# Designing a minibinder against a DUF86 domain-containing protein

The target is a DUF86 domain-containing protein from Pseudomonadota. The site is a mostly helical surface, rich in arginine, with hydrophobic residues and some acidic ones mixed in.

The target sequence: MKAETRDAAHLWDMREFARQSHRLVRRIAFARLQKDAVRRLALERALELLGEAARRVSSAFQVAHPEIDWRAIVGQRNVIAHAYGEISHRRLYDAARDRVPGLVASLDRLLGKD

The starting design, a minibinder of 79 residues: NEVDKEINELIETLKKIKKSLDKGEVKFQDVNDLLTTMSKFHKLAVDPEISKTKLFKKFKKLFEKVSKKVDEYFDKLDQ

A model of the two together, with the target as the first chain:
Amino acid sequence: MKAETRDAAHLWDMREFARQSHRLVRRIAFARLQKDAVRRLALERALELLGEAARRVSSAFQVAHPEIDWRAIVGQRNVIAHAYGEISHRRLYDAARDRVPGLVASLDRLLGKD
Amino acid sequence: NEVDKEINELIETLKKIKKSLDKGEVKFQDVNDLLTTMSKFHKLAVDPEISKTKLFKKFKKLFEKVSKKVDEYFDKLDQ
Repeated sequence: MKAETRDAAHLWDMREFARQSHRLVRRIAFARLQKDAVRRLALERALELLGEAARRVSSAFQVAHPEIDWRAIVGQRNVIAHAYGEISHRRLYDAARDRVPGLVASLDRLLGKD
Repeated sequence: NEVDKEINELIETLKKIKKSLDKGEVKFQDVNDLLTTMSKFHKLAVDPEISKTKLFKKFKKLFEKVSKKVDEYFDKLDQ
């Protein structure tokens, strides 16, 4: 598989996991997320998979596309790996609600709005 | 072959998720399985030798249907 094809697959994953993370929280306040264990765990998983996909995008592609905050996206995965309690859930909620829509828009442009 | 086996396993996973949706009892494992299936769907979809097959098209149709139902499940909880 060519490098361009591998990056495209990872970008597709990023966009889909980002979309799912936003859908999980877009209509609820944080307090409701804390009460909904299934949704909370699903959010954690979606953001973990987003970060993993981002980590697998080639360094050359990341350097060429600084409009995506690669360090923040990969760092979100690290928060999940080390996180305990409400503070980590607040950060994941805020990311999925407020920052992910911009990321999805960037990925749409890079993938040609497929 | 190995690709057909993988696709059939993904179809069975989607059927299990659909059963949970039909009961109104979606668990974390159902959402986790859907997210995993989503990643595998896209990897298969980029290969024209796979994506043109009848088996893949069956999988795609089921994946899209179950994904929509999971979104609807959460939307109903939010009302």

Nothing here rests on a binding measurement: every structure and every outcome is a prediction.

The starting binder meets the site with its second and fourth helices. Helix 2 runs from the target's Leu41, Ala42 and Arg45, past Phe17, to Asp13 and Trp12. Helix 4 lies by the target's Arg23 and Leu24, the loop residues Arg26, Arg27 and Ile28, and Arg39. Each variant changes the binder alone and is compared with the best design so far.

1. What does Val70Tyr do in helix 4? It gives a better predicted binder, and the substitution is kept. Valine makes no lasting contact with the target, whereas the larger tyrosine just brushes the target's Gln20 and Leu24. The ring may fill some space at the edge of the interface, although such light contact is only a partial explanation.

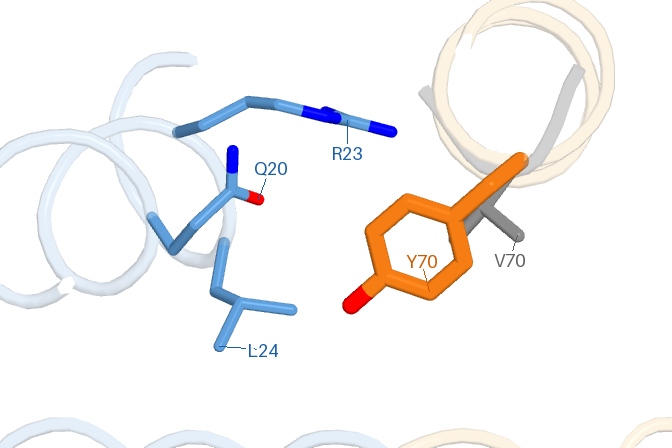
Val70Tyr with the target's Gln20, Arg23 and Leu24, showing the old side chain in gray, the new one in orange and target residues in blue. The close-ups each come from a single predicted structure, whose polar contacts are dashed; the text goes by what most predictions agree on, which may be fewer bonds.

2. How does Met38Arg fare in helix 2? This variant is a poorer predicted binder, so methionine stays. Both side chains rest against the target's Glu16 and Gln20, and arginine adds a salt bridge to the first and a hydrogen bond to the second. Elsewhere, the backbone of binder Phe74 gains a hydrogen bond to target Arg39, while binder Asp75 loses its salt bridge to target Arg27. The contacts do not clearly explain the decline, but stripping water from a charged group may cost more than the new bonds repay.

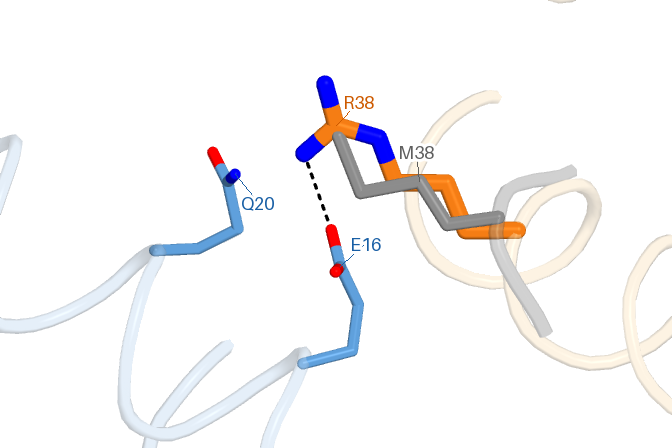
Met38Arg beside the target's Glu16 and Gln20.

3. What happens with Phe74Val in helix 4? The result is a far poorer predicted binder, and it is set aside. Phenylalanine lies against the target's Leu24 and Arg39, but with valine the binder has no reliable modelled placement. Valine is also hydrophobic, so the likely trouble is its short reach, perhaps along with the low helix preference of a side chain that branches next to the backbone.

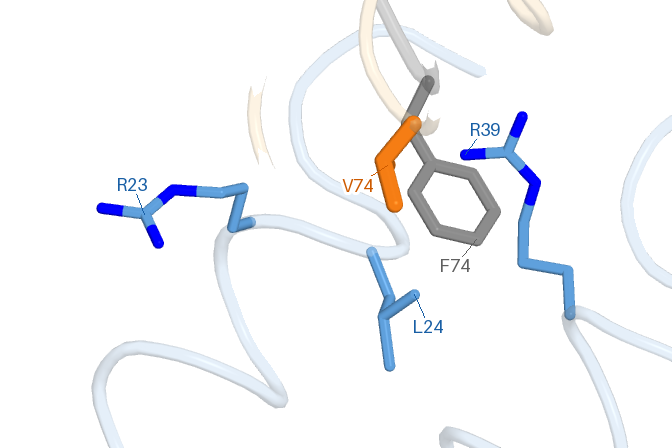
Phe74Val with the target's Arg23, Leu24 and Arg39.

4. And Phe74Glu, at the same position? This too is a much poorer predicted binder and is dropped. The complex becomes too uncertain for its contacts to be read. An acid might seem a natural partner for the target's nearby arginines, but it replaces the ring that covered target Leu24, and a carboxylate is probably ill suited to that nonpolar spot.

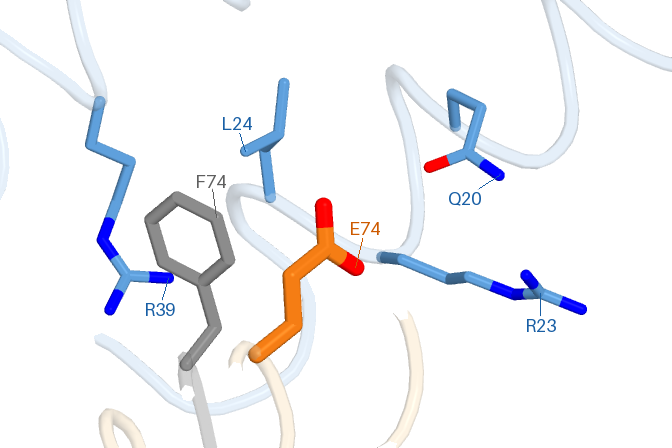
Phe74Glu among the target's Gln20, Arg23, Leu24 and Arg39.

5. What about Phe74Leu? Leucine makes a better predicted binder and joins Tyr70 in the best design so far. It keeps the contact with target Leu24 and leans on target Arg23 in place of Arg39, while binder Asp78 stops touching target Ile28. Leucine is nonpolar, longer than valine and comfortable in a helix, and it may fit this spot more easily than a flat ring does.

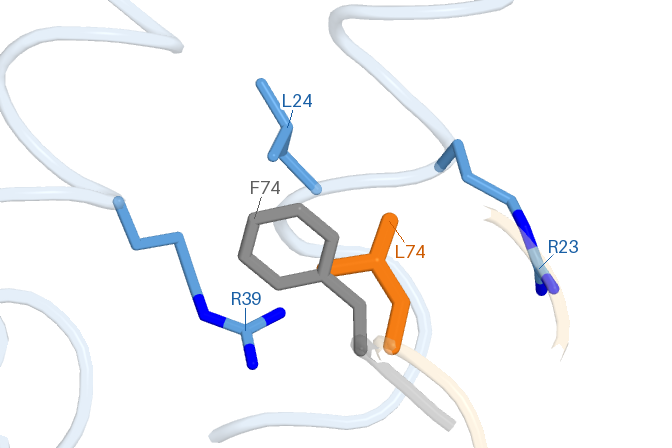
Phe74Leu next to the target's Arg23, Leu24 and Arg39.

6. What comes of Asp78Tyr, near the end of helix 4? The variant is a poorer predicted binder, and aspartate remains. Aspartate sits against the target's Arg27 and forms a salt bridge with its Arg39, whereas tyrosine only grazes Arg39. The backbone of binder Leu77 also loses a hydrogen bond to target Arg32. Among so many arginines, negative charge seems to be worth more than aromatic bulk.

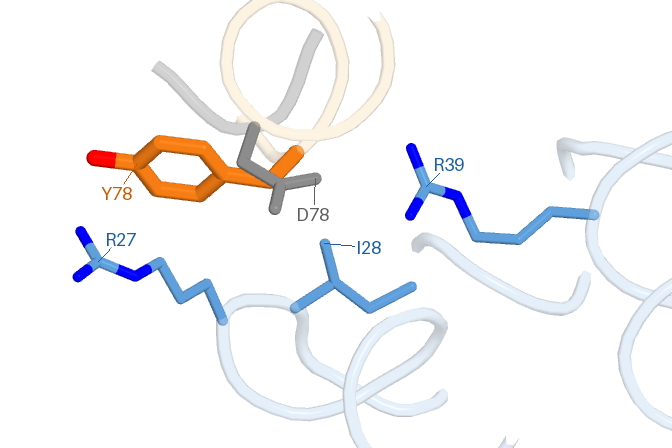
Asp78Tyr with the target's Arg27, Ile28 and Arg39.

7. How does Asp71Glu, also in helix 4, compare? It yields a better predicted binder and is carried forward. Both acids form a salt bridge with the target's Arg23, and a backbone hydrogen bond to that arginine actually disappears with the change. The contacts alone therefore do not account for the gain. Glutamate's extra methylene may let the charges meet more comfortably, and glutamate generally favors a helix more than aspartate does.

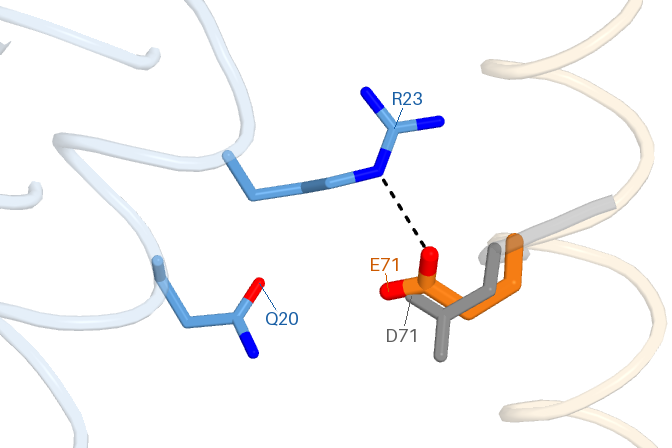
Asp71Glu beside the target's Gln20 and Arg23.

8. What is the effect of Ser39Arg in helix 2? It produces a poorer predicted binder, so serine is retained. Serine hydrogen-bonds to the target's Asp13. Arginine instead lies against target Phe17 and brings its positive charge close to target Arg45. Binder His42 picks up a hydrogen bond to Asp13, and binder Asp78 trades a salt bridge with target Arg23 for one with target Arg32. Repulsion from Arg45 is a plausible reason for the decline.

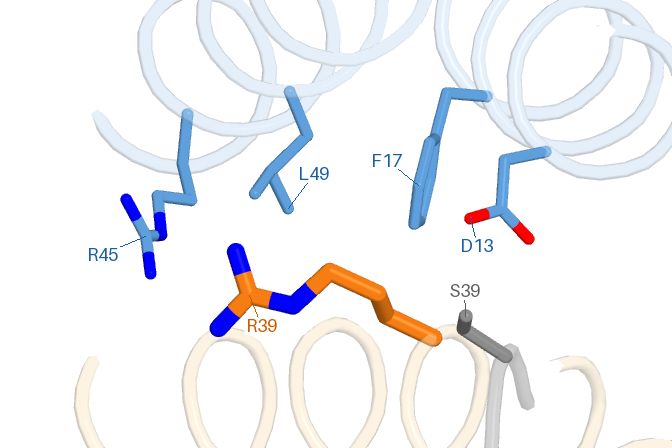
Ser39Arg with the target's Asp13, Phe17, Arg45 and Leu49.

9. Where does Gln29Glu, early in helix 2, lead? To a poorer predicted binder, which is not kept. Neither side chain holds a steady contact with the target, so there is no direct explanation. The differences lie elsewhere: binder Asn32 no longer packs against target Arg45, binder Asp78 loses its salt bridge to target Arg23, and binder Lys43 comes near the like charge of target Arg56. The binder may be sitting a little differently.

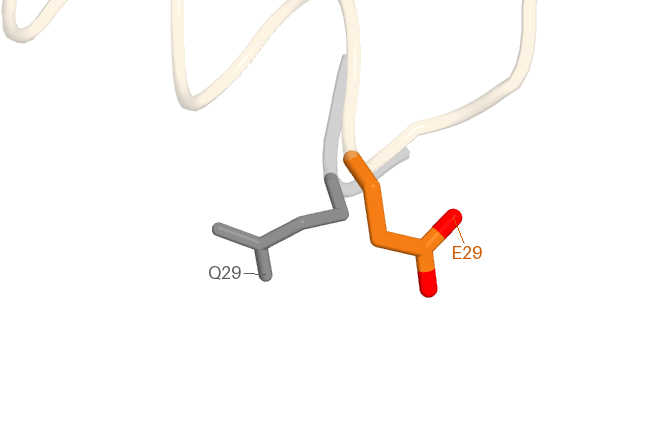
Gln29Glu, with no target residue near enough to be drawn.

10. What do Asn32Tyr, Met38Val and Asp75Ser do together? They make a far poorer predicted binder, and none is adopted. Beforehand, Asn32 hydrogen-bonds to and rests on the target's Arg45, Met38 lies against its Glu16 and Gln20, and Asp75 pairs with its Arg23 and Arg27. Afterward, no dependable bound arrangement emerges. The variant alters a hydrogen-bonding group, shortens a packing side chain and removes a charge all at once, so the loss cannot be assigned to any one substitution.

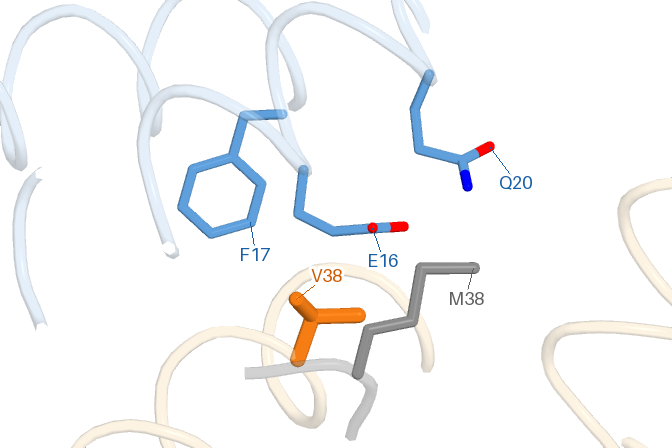
Met38Val, one of this variant's substitutions, with the target's Glu16, Phe17 and Gln20.

11. How does the design respond to Leu35Ala, in the middle of helix 2? It becomes a much poorer predicted binder, and leucine stays. Leucine nestles among the target's Phe17, Gln20, Arg45, Ala46 and Leu49, and with alanine the binder cannot be placed with confidence. A lone methyl group presumably leaves this largely hydrophobic patch unfilled, which suggests that Leu35 anchors the helix.

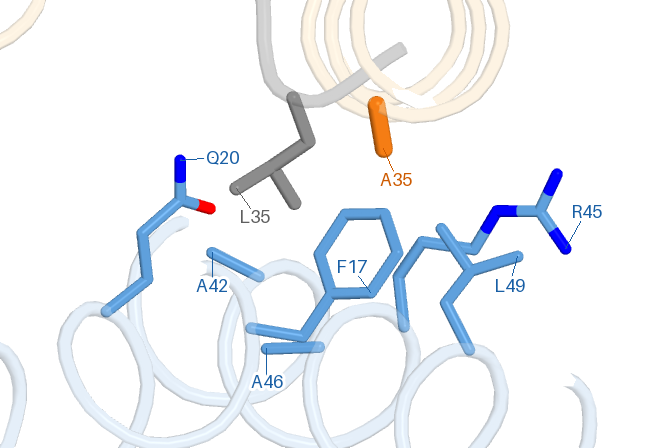
Leu35Ala among the target's Phe17, Gln20, Ala42, Arg45, Ala46 and Leu49.

12. What does Leu74Asp do? This is a far poorer predicted binder and is discarded. Leucine's packing against the target's Arg23 and Leu24 gives way to an uncertain complex. Aspartate resembles leucine in outline but is charged. Taken with the valine and glutamate variants, the result suggests that position 74 needs a side chain that is both nonpolar and large enough.

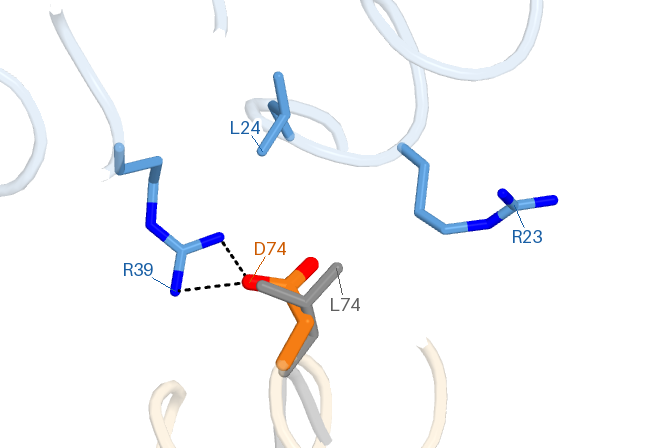
Leu74Asp with the target's Arg23, Leu24 and Arg39.

13. What follows from Glu71Arg? Reversing the charge gives a much poorer predicted binder, so glutamate is kept. Glutamate forms a salt bridge with the target's Arg23, while the arginine variant settles into no trustworthy position. The substitution probably turns an attraction into a repulsion.

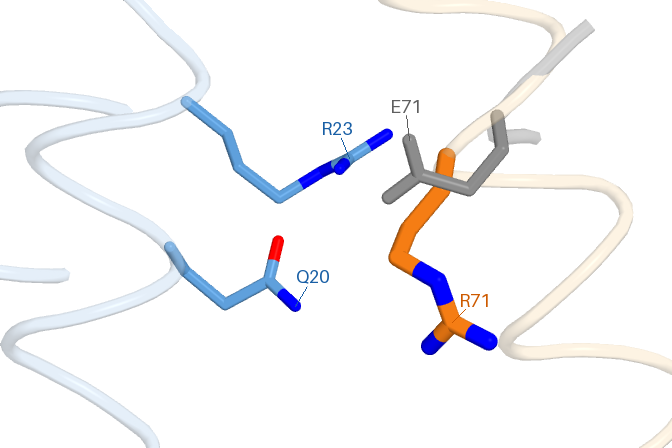
Glu71Arg beside the target's Gln20 and Arg23.

14. How do Leu21Val, Gln29Lys and Ser67Lys fare as a set? The variant is a better predicted binder, and all three enter the best design so far. Positions 21, in helix 1, and 29, in helix 2, have no steady target contact before or after. In helix 4, Lys67 forms a salt bridge with the target's Glu16, where serine had no lasting partner. Binder His42 also gains a hydrogen bond to target Asp13 and contact with Glu16, and binder Val46 meets target Thr5, while binder Asp78 loses a salt bridge to target Arg23. The new charge pair is a plausible contributor, but no variant tests it alone.

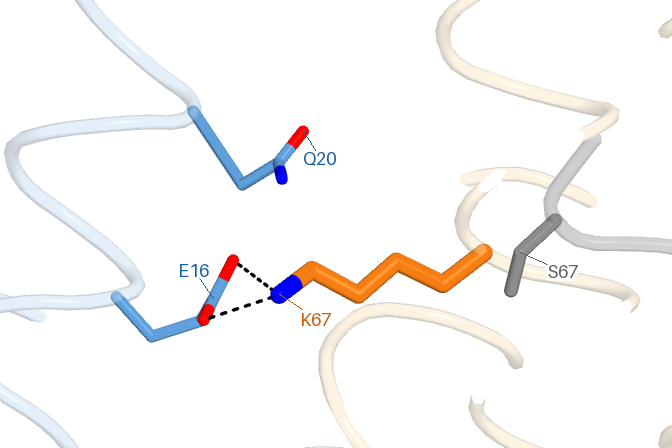
Ser67Lys, one of this variant's substitutions, with the target's Glu16 and Gln20.

15. What happens when Glu71Asp restores the starting residue? The design is now a far poorer predicted binder, and glutamate stays. Both acids pack against the target's Arg23 and form a salt bridge with it. Glutamate, in this background, also hydrogen-bonds to target Gln20, though it sits near the like charge of target Glu16. Aspartate gives up that hydrogen bond, and over in helix 2, binder Val46 loses touch with the target's Thr5, Ala9 and Trp12. The shorter acid may shift the whole binder, so length appears to matter here as well as charge.

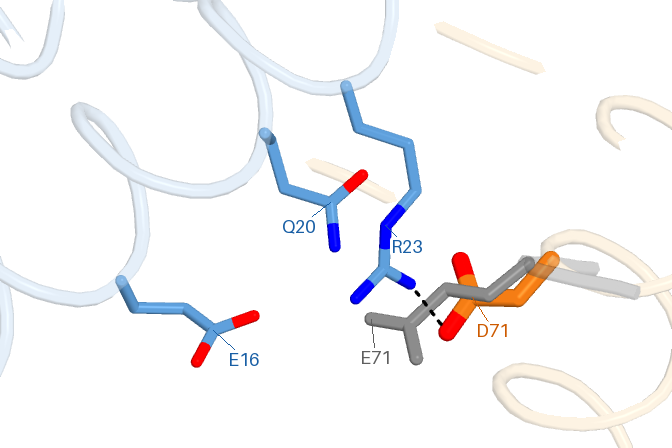
Glu71Asp with the target's Glu16, Gln20 and Arg23.

16. What does Thr36Glu bring to helix 2? The variant is about as good a predicted binder as before, and threonine is left in place. Threonine only skims the target's Arg45, while glutamate forms a salt bridge with it. The new pair may gain little because both charges give up favorable interactions with water to form it.

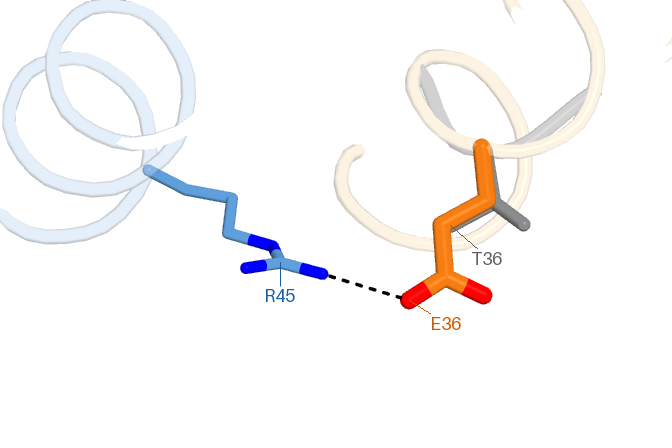
Thr36Glu next to the target's Arg45.

17. How does Asn32Ile, in helix 2, turn out? It is a much poorer predicted binder and is not taken up. Asparagine hydrogen-bonds to the target's Arg45, and with isoleucine the binder's position becomes unreliable. Isoleucine's side chain cannot accept a hydrogen bond, which may be the cause. The earlier variant containing Asn32Tyr is consistent with a need for a small polar group here, though it carries other substitutions too.

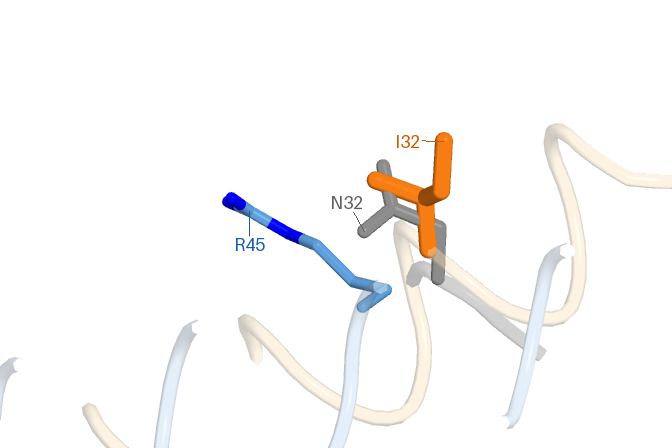
Asn32Ile next to the target's Arg45.

The best design overall comes from variant 14 and carries Leu21Val, Gln29Lys, Ser67Lys, Val70Tyr, Asp71Glu and Phe74Leu. It is a far better predicted binder than the starting design, and its interface is modelled with confidence.

Its sequence: NEVDKEINELIETLKKIKKSVDKGEVKFKDVNDLLTTMSKFHKLAVDPEISKTKLFKKFKKLFEKVKKKYEEYLDKLDQ

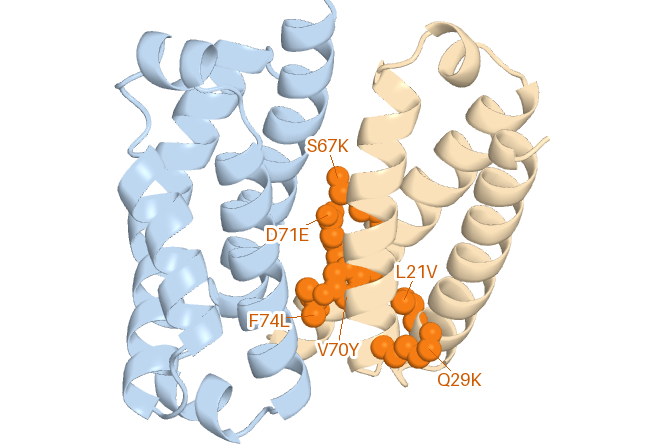
The whole final complex, with the target in pale blue, the binder in pale orange and the side chains that differ from the start as orange spheres.

So what does this target want from a binder? Along helix 2, the predictions favor leucine at position 35 to fill the patch around the target's Phe17, Ala46 and Leu49. They favor small polar side chains on either side, with Asn32 bonding to target Arg45 and Ser39 to target Asp13, and methionine over arginine at 38. Binder Phe28, Val31, His42 and Val46 extend the modelled interface but are never varied.

Along helix 4, the predictions favor leucine at 74 against target Leu24, tyrosine over valine at 70, glutamate at 71 to reach target Arg23 and Gln20, and aspartate at 78 among the target's arginines. Binder Asp75 and Lys67 also pair with opposite charges, though neither is tested alone.

The changes to avoid, by these predictions, are alanine at 35, valine or an acid at 74, isoleucine at 32, a shorter acid at 71, and arginine at 39 or 71, close to the target's own positive charges. An added salt bridge does not by itself make a better predicted binder.